# Swapping residues in a minibinder against an SRPBCC family protein

Target, an SRPBCC family protein: MKYSLRPEPIEFVQTAPKRRAWSADLAASPKQVFAALTDDPDTWKHWFPNFKGGGWLSEAPEGGHGVGARREVRLVKPVVFHETVMAYEEPTRWAYRIDGLTVPMCHALIEEWLIEPRGTGSRVTWTFAADPMPMIAFTLRFMPWAMSSTFRRAMKNLDRRLAPISA
Starting binder, 82 residues: MFYLFFILFLKLKDDPELRDLFFNLGDDVDEDGKVSEDDKDDFLDYLEDNGESEDLIEFVARLLKDPEVFKEFYDQIKEKLQ

A model of the two together, with the target as the first chain:
């Protein structure tokens, strides 16, 4: 990776200078949602717009893909993220820190997924917590416009993917 | 995608011809702030001719259809790159 990010602790989700969050209600249960989010990163290309692929780089120290596991996420070229899992609380909370980037976007970045039971379904909240580099900090003001429809479409696609196969 | 604004910014920073086409978009808006179809087509064709991804082209097309967001982004680019 060309750019290494500052390794912030998980508390950065709350303390970051720039924070954005989006929520949606899904029919899928919290367990279904958590399993899909934490699955092989490559599977995200099937439901998250502009996601091109990914994979696990290494397992957690204790094995598996909990806290300390690392993954690669490939977005629209040339954007690639290398990430370390920071929280793995099945089925309610998953978070990862971006440690490496192919483009100079942020000094530090953590993403968090919260999944709350909502009847038989879920409310999913995605939080983006960043210390953006000064040159591109202004672009974050457009993030609500860029992401609100994309997030809603991603959640709708995910919910459709997780729906029972019955007619 | 939030990073596509940043990617567009970098391309505008690094390509004077693309930057000139971008400024033409804002110079030729109508009274409602809408980008002219001819200017939009020219900008999008330039991106396509340079081999830019479909994702970036679609993102820009969406941006150029939203007068309020386009104006705000245009003003920031003009301040930073002009």
């Amino acid at each position: 990776m060309k750019y290494s990010l500052r390794p912030e602790p998980i508390e950065f989700v709350q303390t970051a200078p720039k924070r954005r969050a989006w929520s949606a209600d899904l029919a899928a249960s919290p367990k279904q949602v958590f399993a899909a989010l934490t699955d092989d990163p490559d599977t995200w290309k099937h439901w998250f717009p502009n996601f091109k692929g990914g994979g696990w780089l290494s397992e957690a120290p204790e094995g598996g893909h909990g806290v300390g596991a690392r993954r690669e996420v490939r977005l629209v070229k040339p954007v690639v993220f290398h990430e370390t899992v920071m929280a793995y609380e099945e089925p309610t909370r998953w978070a990862y820190r971006i440690d490496g980037l192919t483009v100079p976007m942020c000094h530090a970045l953590i993403e968090e997924w919260l999944i709350e039971p909502r009847g038989t379904g879920s409310r999913v909240t995605w939080t983006f917590a960043a210390d953006p580099m000064p040159m591109i900090a202004f672009t974050l003001r457009f993030m609500p416009w860029a992401m609100s429809s994309t997030f809603r479409r991603a959640m709708k696609n995910l919910d459709r993917r997780l729906a029972p196969i019955s007619a | 995608m939030f990073y596509l604004f940043f990617i567009l910014f970098l391309k505008l920073k690094d390509d004077p011809e693309l930057r000139d086409l971008f400024f033409n978009l804002g110079d030729d808006v109508d009274e409602d702030g809408k980008v002219s179809e001819d200017d939009k087509d020219d900008f999008l064709d330039y991106l396509e001719d340079n081999g830019e991804s479909e994702d970036l082209i679609e993102f820009v097309a969406r941006l150029l259809k939203d007068p309020e967001v386009f104006k705000e982004f245009y003003d920031q680019i003009k301040e930073k790159l002009q």

Every structure and every outcome below is a prediction model's view of the interface, not a laboratory result.

1. What happens when an acid gets one carbon longer? Asp55, on the binder's helix 4, hydrogen-bonds to the target's Asn50, forms a salt bridge with its Lys52 and touches its Val76. The swap is Asp55Glu. It is predicted to be neutral, and the starting design stays the reference. Glu55 keeps the salt bridge and still touches Asn50 and Val76, but the hydrogen bond is gone. Probably the retained negative charge opposite Lys52 matters most here.

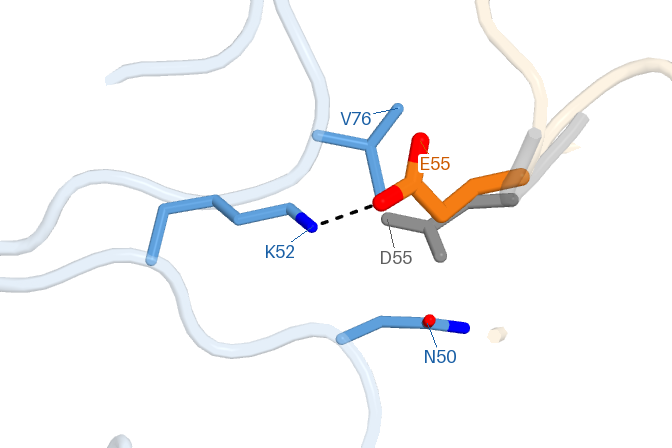
Asp55Glu, with the old side chain in gray, the new one in orange and the target's Asn50, Lys52 and Val76 in blue. Each close-up shows one of several predicted models, with close polar atoms joined by dashes; the text follows the consensus of the predictions, so the two can differ.

2. Can a lysine stand in for an aromatic ring? Phe9, on helix 1, lies against the target's Met135 and Phe138, and the swap is Phe9Lys. Predicted binding is strongly diminished, so the reference is unchanged. The model no longer settles on a binding arrangement it trusts. A likely reason is that a charged side chain is a poor match for these greasy neighbors.

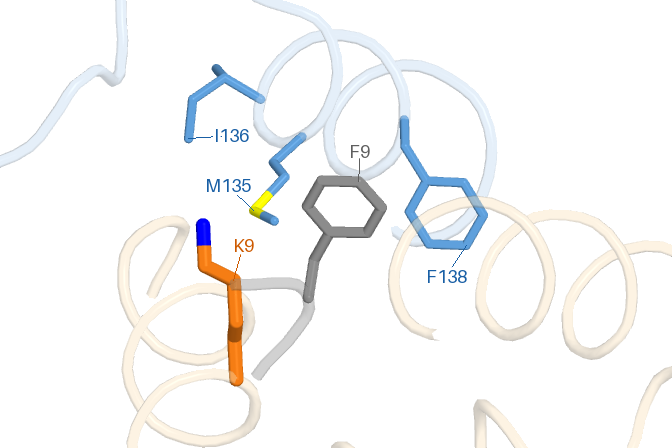
Phe9Lys beside the target's Met135, Ile136 and Phe138.

3. Does a polar side chain work at Ile7? This helix 1 residue touches Val79, on a strand of the target. With Ile7Asn, the modelled interface deteriorates plainly, and the reference stands. Asn7 holds no lasting contact with the target, and the binder's Met1 loses its touch on Thr150. Asparagine is polar, so it probably gains little from facing a valine.

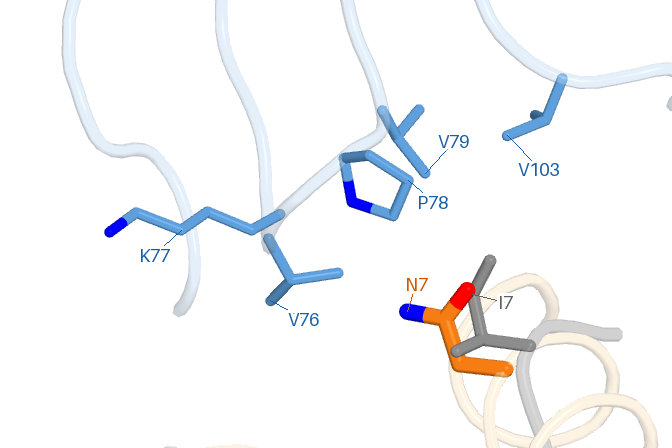
Ile7Asn near the target's Val76, Lys77, Pro78, Val79 and Val103.

4. What if the same position gets a larger greasy residue, while another greasy residue grows too? The paired swap is Ile7Phe/Val69Leu. Ile7 touches the target's Val79; Val69, on helix 5, touches its Phe142 and Trp145. Together the swaps are predicted to be highly deleterious, and the reference stays. No dependable placement of the binder remains. Added bulk could be the trouble, but the pair doesn't show at which position.

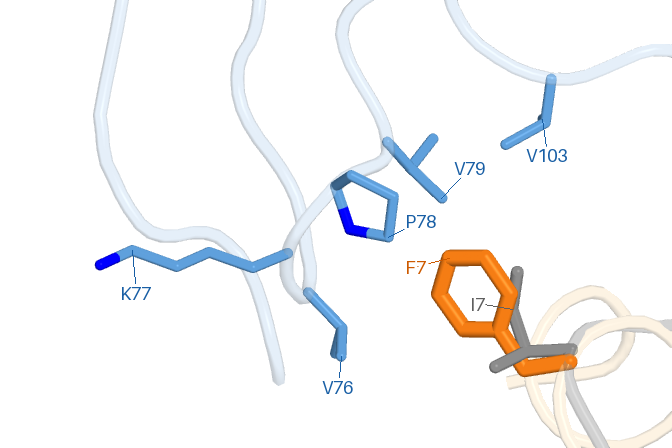
Ile7Phe near the target's Val76, Lys77, Pro78, Val79 and Val103.

5. Can Phe9 take on a hydroxyl if a neighbor on helix 5 is reshaped? The swaps are Phe9Tyr/Ile77Leu. Phe9 touches the target's Met135 and Phe138, while Ile77 only grazes Phe138. The predicted effect is neutral, and the reference is kept. Tyr9 holds on to Met135 but lets go of Phe138, which Leu77 now touches; the binder's Phe5 loses Ala146. The exchange of greasy contacts may roughly balance out.

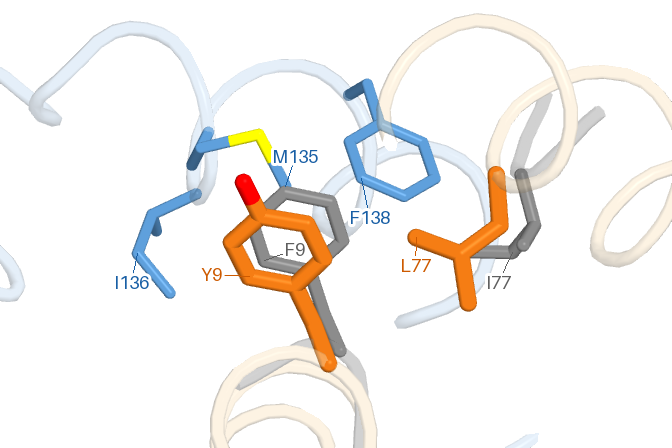
Phe9Tyr/Ile77Leu around the target's Met135, Ile136 and Phe138.

6. What does an acid do near the start of helix 1, combined with a new ring on helix 4? The swaps are Phe2Asp/Leu56Phe. Phe2 lies among the target's Met105, Phe128, Met143 and Met147, whereas Leu56 has no lasting target contact. Predicted affinity is higher, and this pair becomes the new reference. The binder shifts on the target. Asp2 hydrogen-bonds to Thr150, Phe56 touches Val76, and the backbone at position 56 hydrogen-bonds to Asn50. Met1 now reaches Trp126, and Tyr3 touches Phe81 and hydrogen-bonds to Glu111, leaving Leu75 and Val76. The new polar contacts may help, though the pair can't be split.

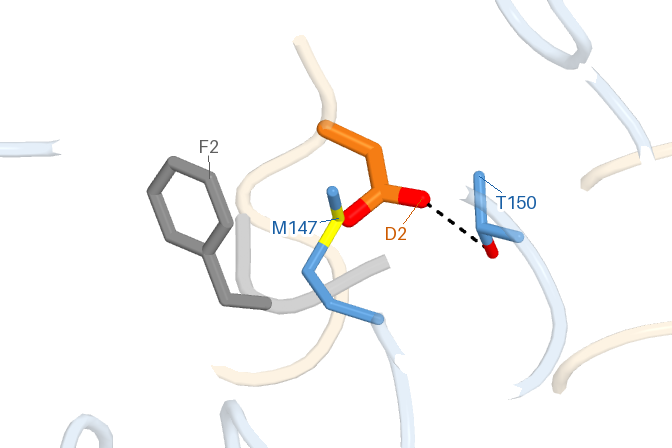
Phe2Asp near the target's Met147 and Thr150, with the old binder laid onto the new pose.

7. Does helix 5 tolerate a longer greasy residue next to a shortened polar one? The swaps are Val69Leu/Gln76Ala. Val69 touches the target's Phe142 and Trp145; Gln76 touches Phe138 and Phe142. The pair is predicted to diminish binding sharply, so the reference remains. Leu69 keeps both contacts, and Ala76 keeps only Phe138. Farther away, Asp55 loses a salt bridge with Arg153 and its touch on Pro49. These changes don't clearly account for so large a drop.

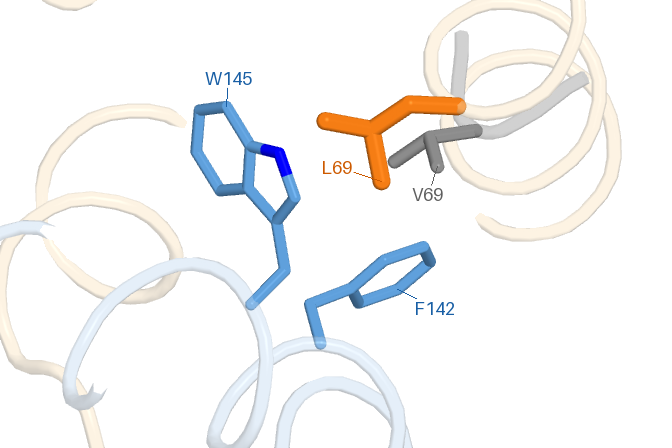
Val69Leu beside the target's Phe142 and Trp145.

8. Could an acid sit where Phe6 does? On helix 1, Phe6 is surrounded by the target's Val103, Met105 and Ile136. The swap is Phe6Asp. The modelled interface deteriorates badly, and the reference holds. The model can't place the complex with any certainty. Putting a negative charge among three greasy residues is the probable cause.

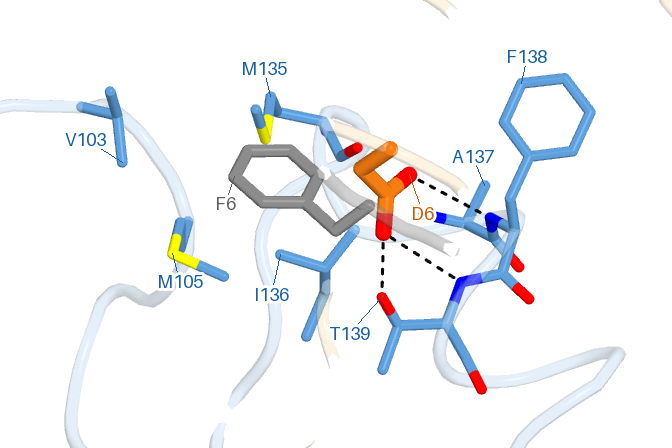
Phe6Asp among the target's Val103, Met105, Met135, Ile136, Ala137, Phe138 and Thr139.

9. What follows from an acid at the very first residue and a greasy side chain at position 11? The swaps are Met1Asp/Lys11Leu. Met1 touches the target's Glu111 and Trp126, and the Lys11 side chain hydrogen-bonds to the backbone of Lys77. The predicted effect is strongly negative; the reference is not replaced. No reliable pose comes back. Leucine can't make the lysine's hydrogen bond, and Asp1 could repel Glu111, but the two effects aren't separated.

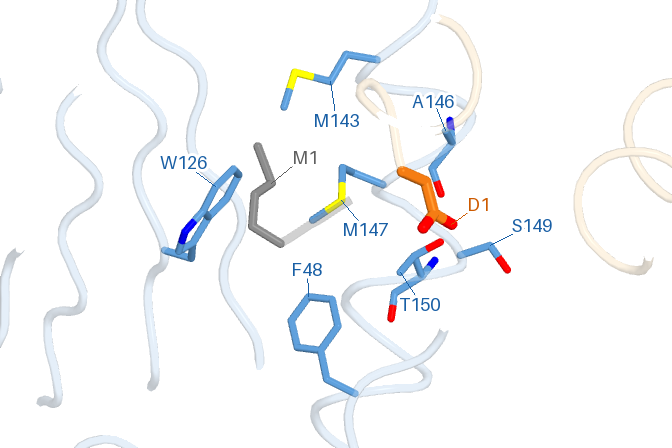
Met1Asp laid onto the earlier design's pose, near the target's Phe48, Trp126, Met143, Ala146, Met147, Ser149 and Thr150.

10. Does a loop residue facing away from the target matter? Asp32 has no steady contact there, and the swap is Asp32Gln. Predicted affinity is essentially unchanged, and the reference stays. Gln32 makes no steady target contact either. Losing a charge this far from the interface probably costs little.

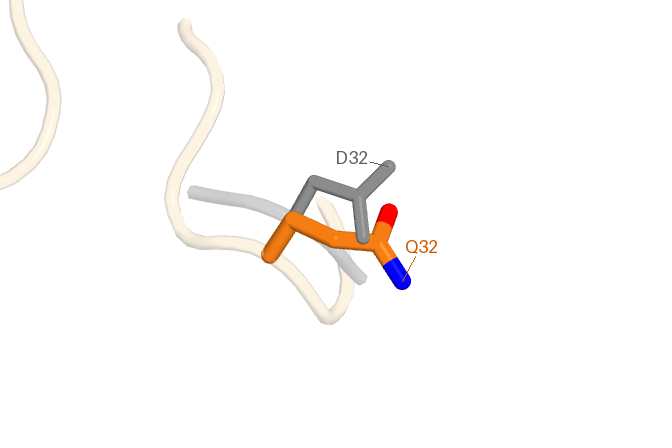
Asp32Gln, with no target residue close enough to be drawn.

11. Can the first two residues be recharged together? The swaps are Met1Arg/Asp2Gln. Met1 touches the target's Glu111 and Trp126; Asp2 hydrogen-bonds to Thr150. Together they are predicted to be severely deleterious, and the reference is retained. The binding arrangement is no longer trustworthy. An arginine near Glu111 might look favorable on charge alone, so the old contacts don't explain this result.

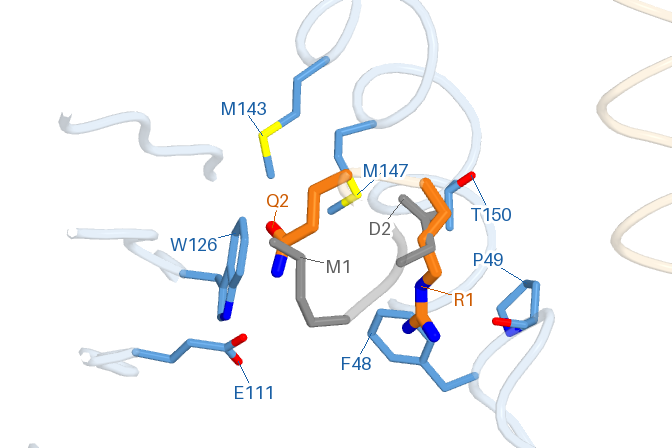
Met1Arg/Asp2Gln laid onto the earlier design's pose, near the target's Phe48, Pro49, Glu111, Trp126, Met143, Met147 and Thr150.

12. How much does the Tyr3 hydroxyl contribute? The swaps are Tyr3Phe/Lys65Ser. Tyr3 touches the target's Phe81, Met105, Phe128 and Met143 and hydrogen-bonds to Glu111; Lys65, on helix 4, has no steady target contact. Predicted affinity is plainly lower, so the reference stays put. Phe3 keeps only Met105, and the binder's Lys13 loses Met135. Without its hydroxyl, residue 3 can't make the bond to Glu111, a likely part of the loss.

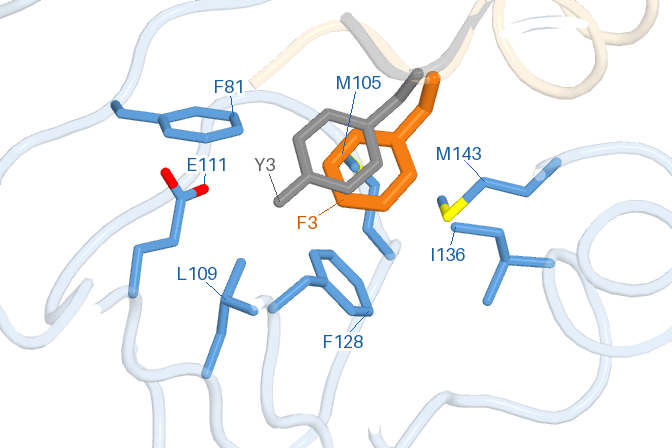
Tyr3Phe near the target's Phe81, Met105, Leu109, Glu111, Phe128, Ile136 and Met143.

13. And what if a hydroxyl is added instead, at Phe5? This helix 1 ring lies against the target's Thr139, Phe142, Trp145 and Ala146. Phe5Tyr is predicted to weaken binding greatly, leaving the reference as it was. The model loses its grip on where the binder sits. The mostly greasy surroundings may have little room or use for an extra polar group.

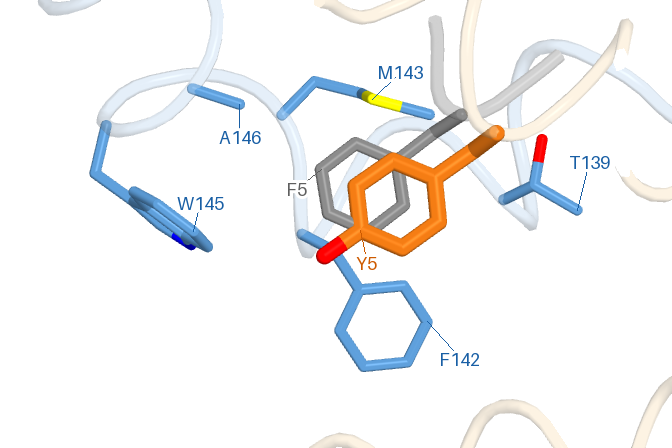
Phe5Tyr among the target's Thr139, Phe142, Met143, Trp145 and Ala146.

14. Can acids replace a leucine on helix 1 and a lysine on helix 5? The swaps are Leu4Asp/Lys80Glu. Leu4 touches the target's Asn50, and Lys80 touches Phe138. The modelled interface is far poorer, and the reference is kept. Asp4 does hydrogen-bond to Asn50, and Glu80 still touches Phe138. Yet Lys11 loses its bond to the Lys77 backbone, and Lys13 loses Met135. One new hydrogen bond evidently doesn't make up for the rest; the share of each swap is unknown.

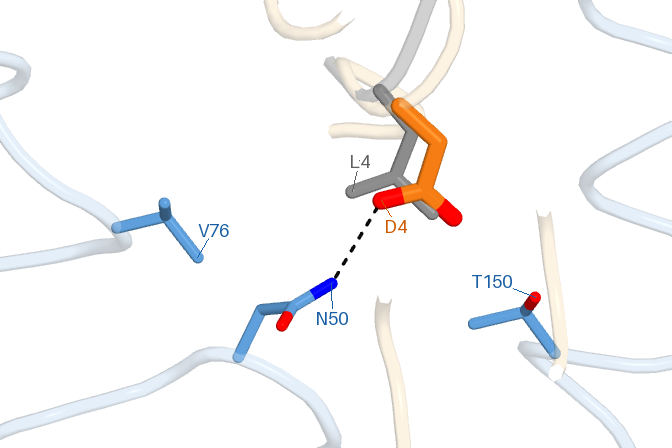
Leu4Asp near the target's Asn50, Val76 and Thr150.

15. What about a small greasy residue at position 6? Phe6 touches the target's Val103, Met105 and Ile136, and the swap is Phe6Val. It is predicted to boost binding, and it becomes the new reference. Val6 keeps Met105 and Ile136, trades Val103 for Thr139, and lets Tyr3 return to Leu75 and Val76. Tyr3 gives up Phe81, Phe128 and Glu111 in exchange, while Asp2 gains Met143. Valine is smaller but still greasy, which probably suits this spot.

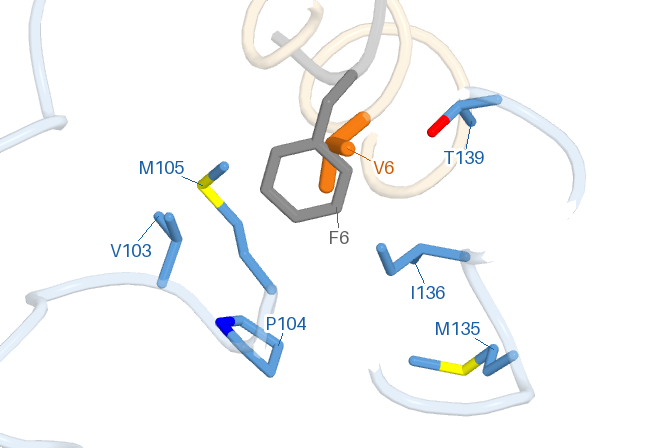
Phe6Val among the target's Val103, Pro104, Met105, Met135, Ile136 and Thr139.

16. Can acids be better placed along the edge? The swaps are Ser53Asp/Glu72Asp. Ser53, in a loop, only grazes the target's Val76; Glu72, on helix 5, forms a salt bridge with Arg141 and touches Phe142. The pair is predicted to be beneficial and is carried forward as the new reference. Asp53 gains a salt bridge with Lys52 and a firmer touch on Val76, while Asp72 keeps both of the old contacts. The added opposite-charge pairing at Lys52 is a plausible source of the gain, though neither swap was tried alone.

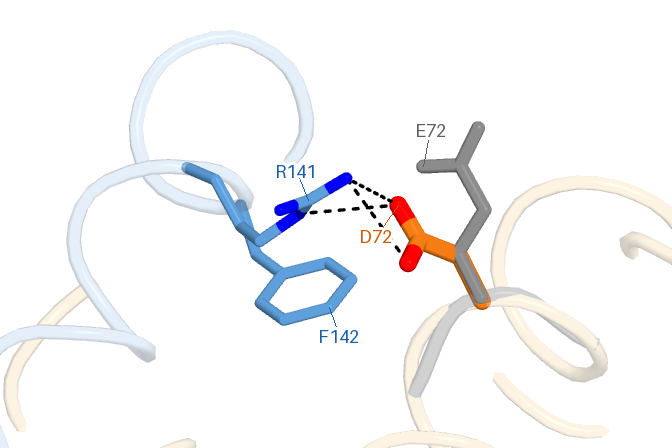
Glu72Asp beside the target's Arg141 and Phe142.

17. Will a stiffer loop and a more polar ring be accepted? The swaps are Gly51Pro/Phe73Tyr. Gly51 comes only marginally near the target's Lys77; Phe73, on helix 5, touches Phe138 and Phe142. Binding is predicted to suffer heavily, and the reference stays. No believable pose survives. Proline restricts the backbone and tyrosine adds a polar group to a greasy contact; either could be responsible.

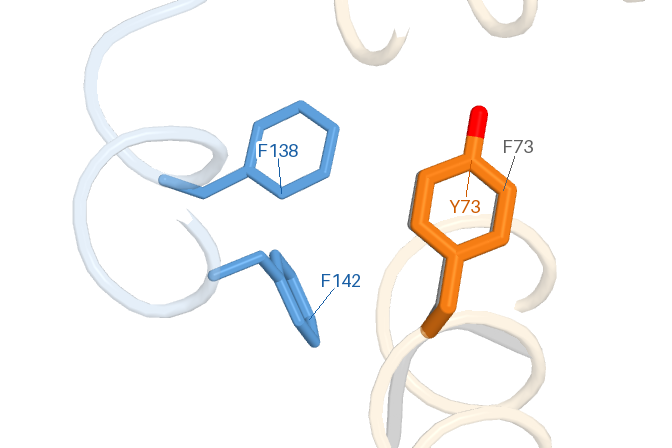
Phe73Tyr laid onto the earlier design's pose, beside the target's Phe138 and Phe142.

18. Does position 9 need a ring at all? Phe9 now touches the target's Met135, Ile136 and Phe138, and the swap is Phe9Leu. The computed outcome is neutral, so the reference is unchanged. Leu9 keeps only Phe138. Elsewhere Leu10 gains Val103, Tyr3 loses Met105 and Val6 loses Thr139. A greasy side chain, ringed or not, seems to be enough here.

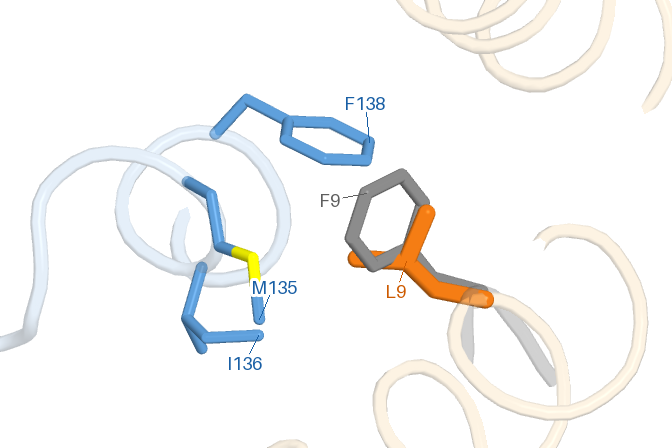
Phe9Leu beside the target's Met135, Ile136 and Phe138.

The overall best is therefore the reference from round 16, carrying Phe2Asp, Leu56Phe, Phe6Val, Ser53Asp and Glu72Asp. Its predicted affinity is far higher than the starting design's.

Final binder: MDYLFVILFLKLKDDPELRDLFFNLGDDVDEDGKVSEDDKDDFLDYLEDNGEDEDFIEFVARLLKDPEVFKDFYDQIKEKLQ

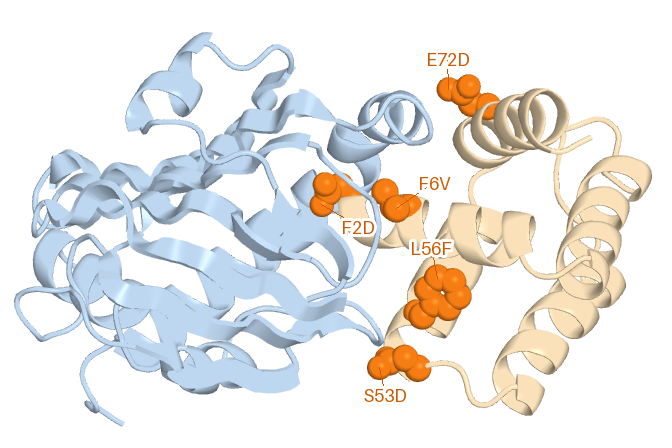
The whole final complex, with the target in pale blue, the binder in pale orange and the side chains that differ from the start as orange spheres.

What does this target want from a binder? The predictions favor a greasy helix 1. Position 5 calls for phenylalanine, since even tyrosine fails there. Position 6 does best with valine and rejects aspartate. Position 9 accepts phenylalanine or leucine, and tyrosine in a pair, but not lysine. Position 7 is best left as isoleucine: asparagine weakens it, and phenylalanine fails as part of a pair. Tyrosine suits position 3, though its one replacement came with a second swap.

Around this core, acids are favored opposite the target's basic residues: positions 53 and 55 face Lys52, and position 72 faces Arg141. Aspartate at position 2 arrived in a winning pair, so its own share is uncertain. On helix 5, Val69 and Phe73 are safest kept, although their replacements were only tried in pairs. The clearest things to avoid are charge at positions 6 and 9 and an added hydroxyl at position 5.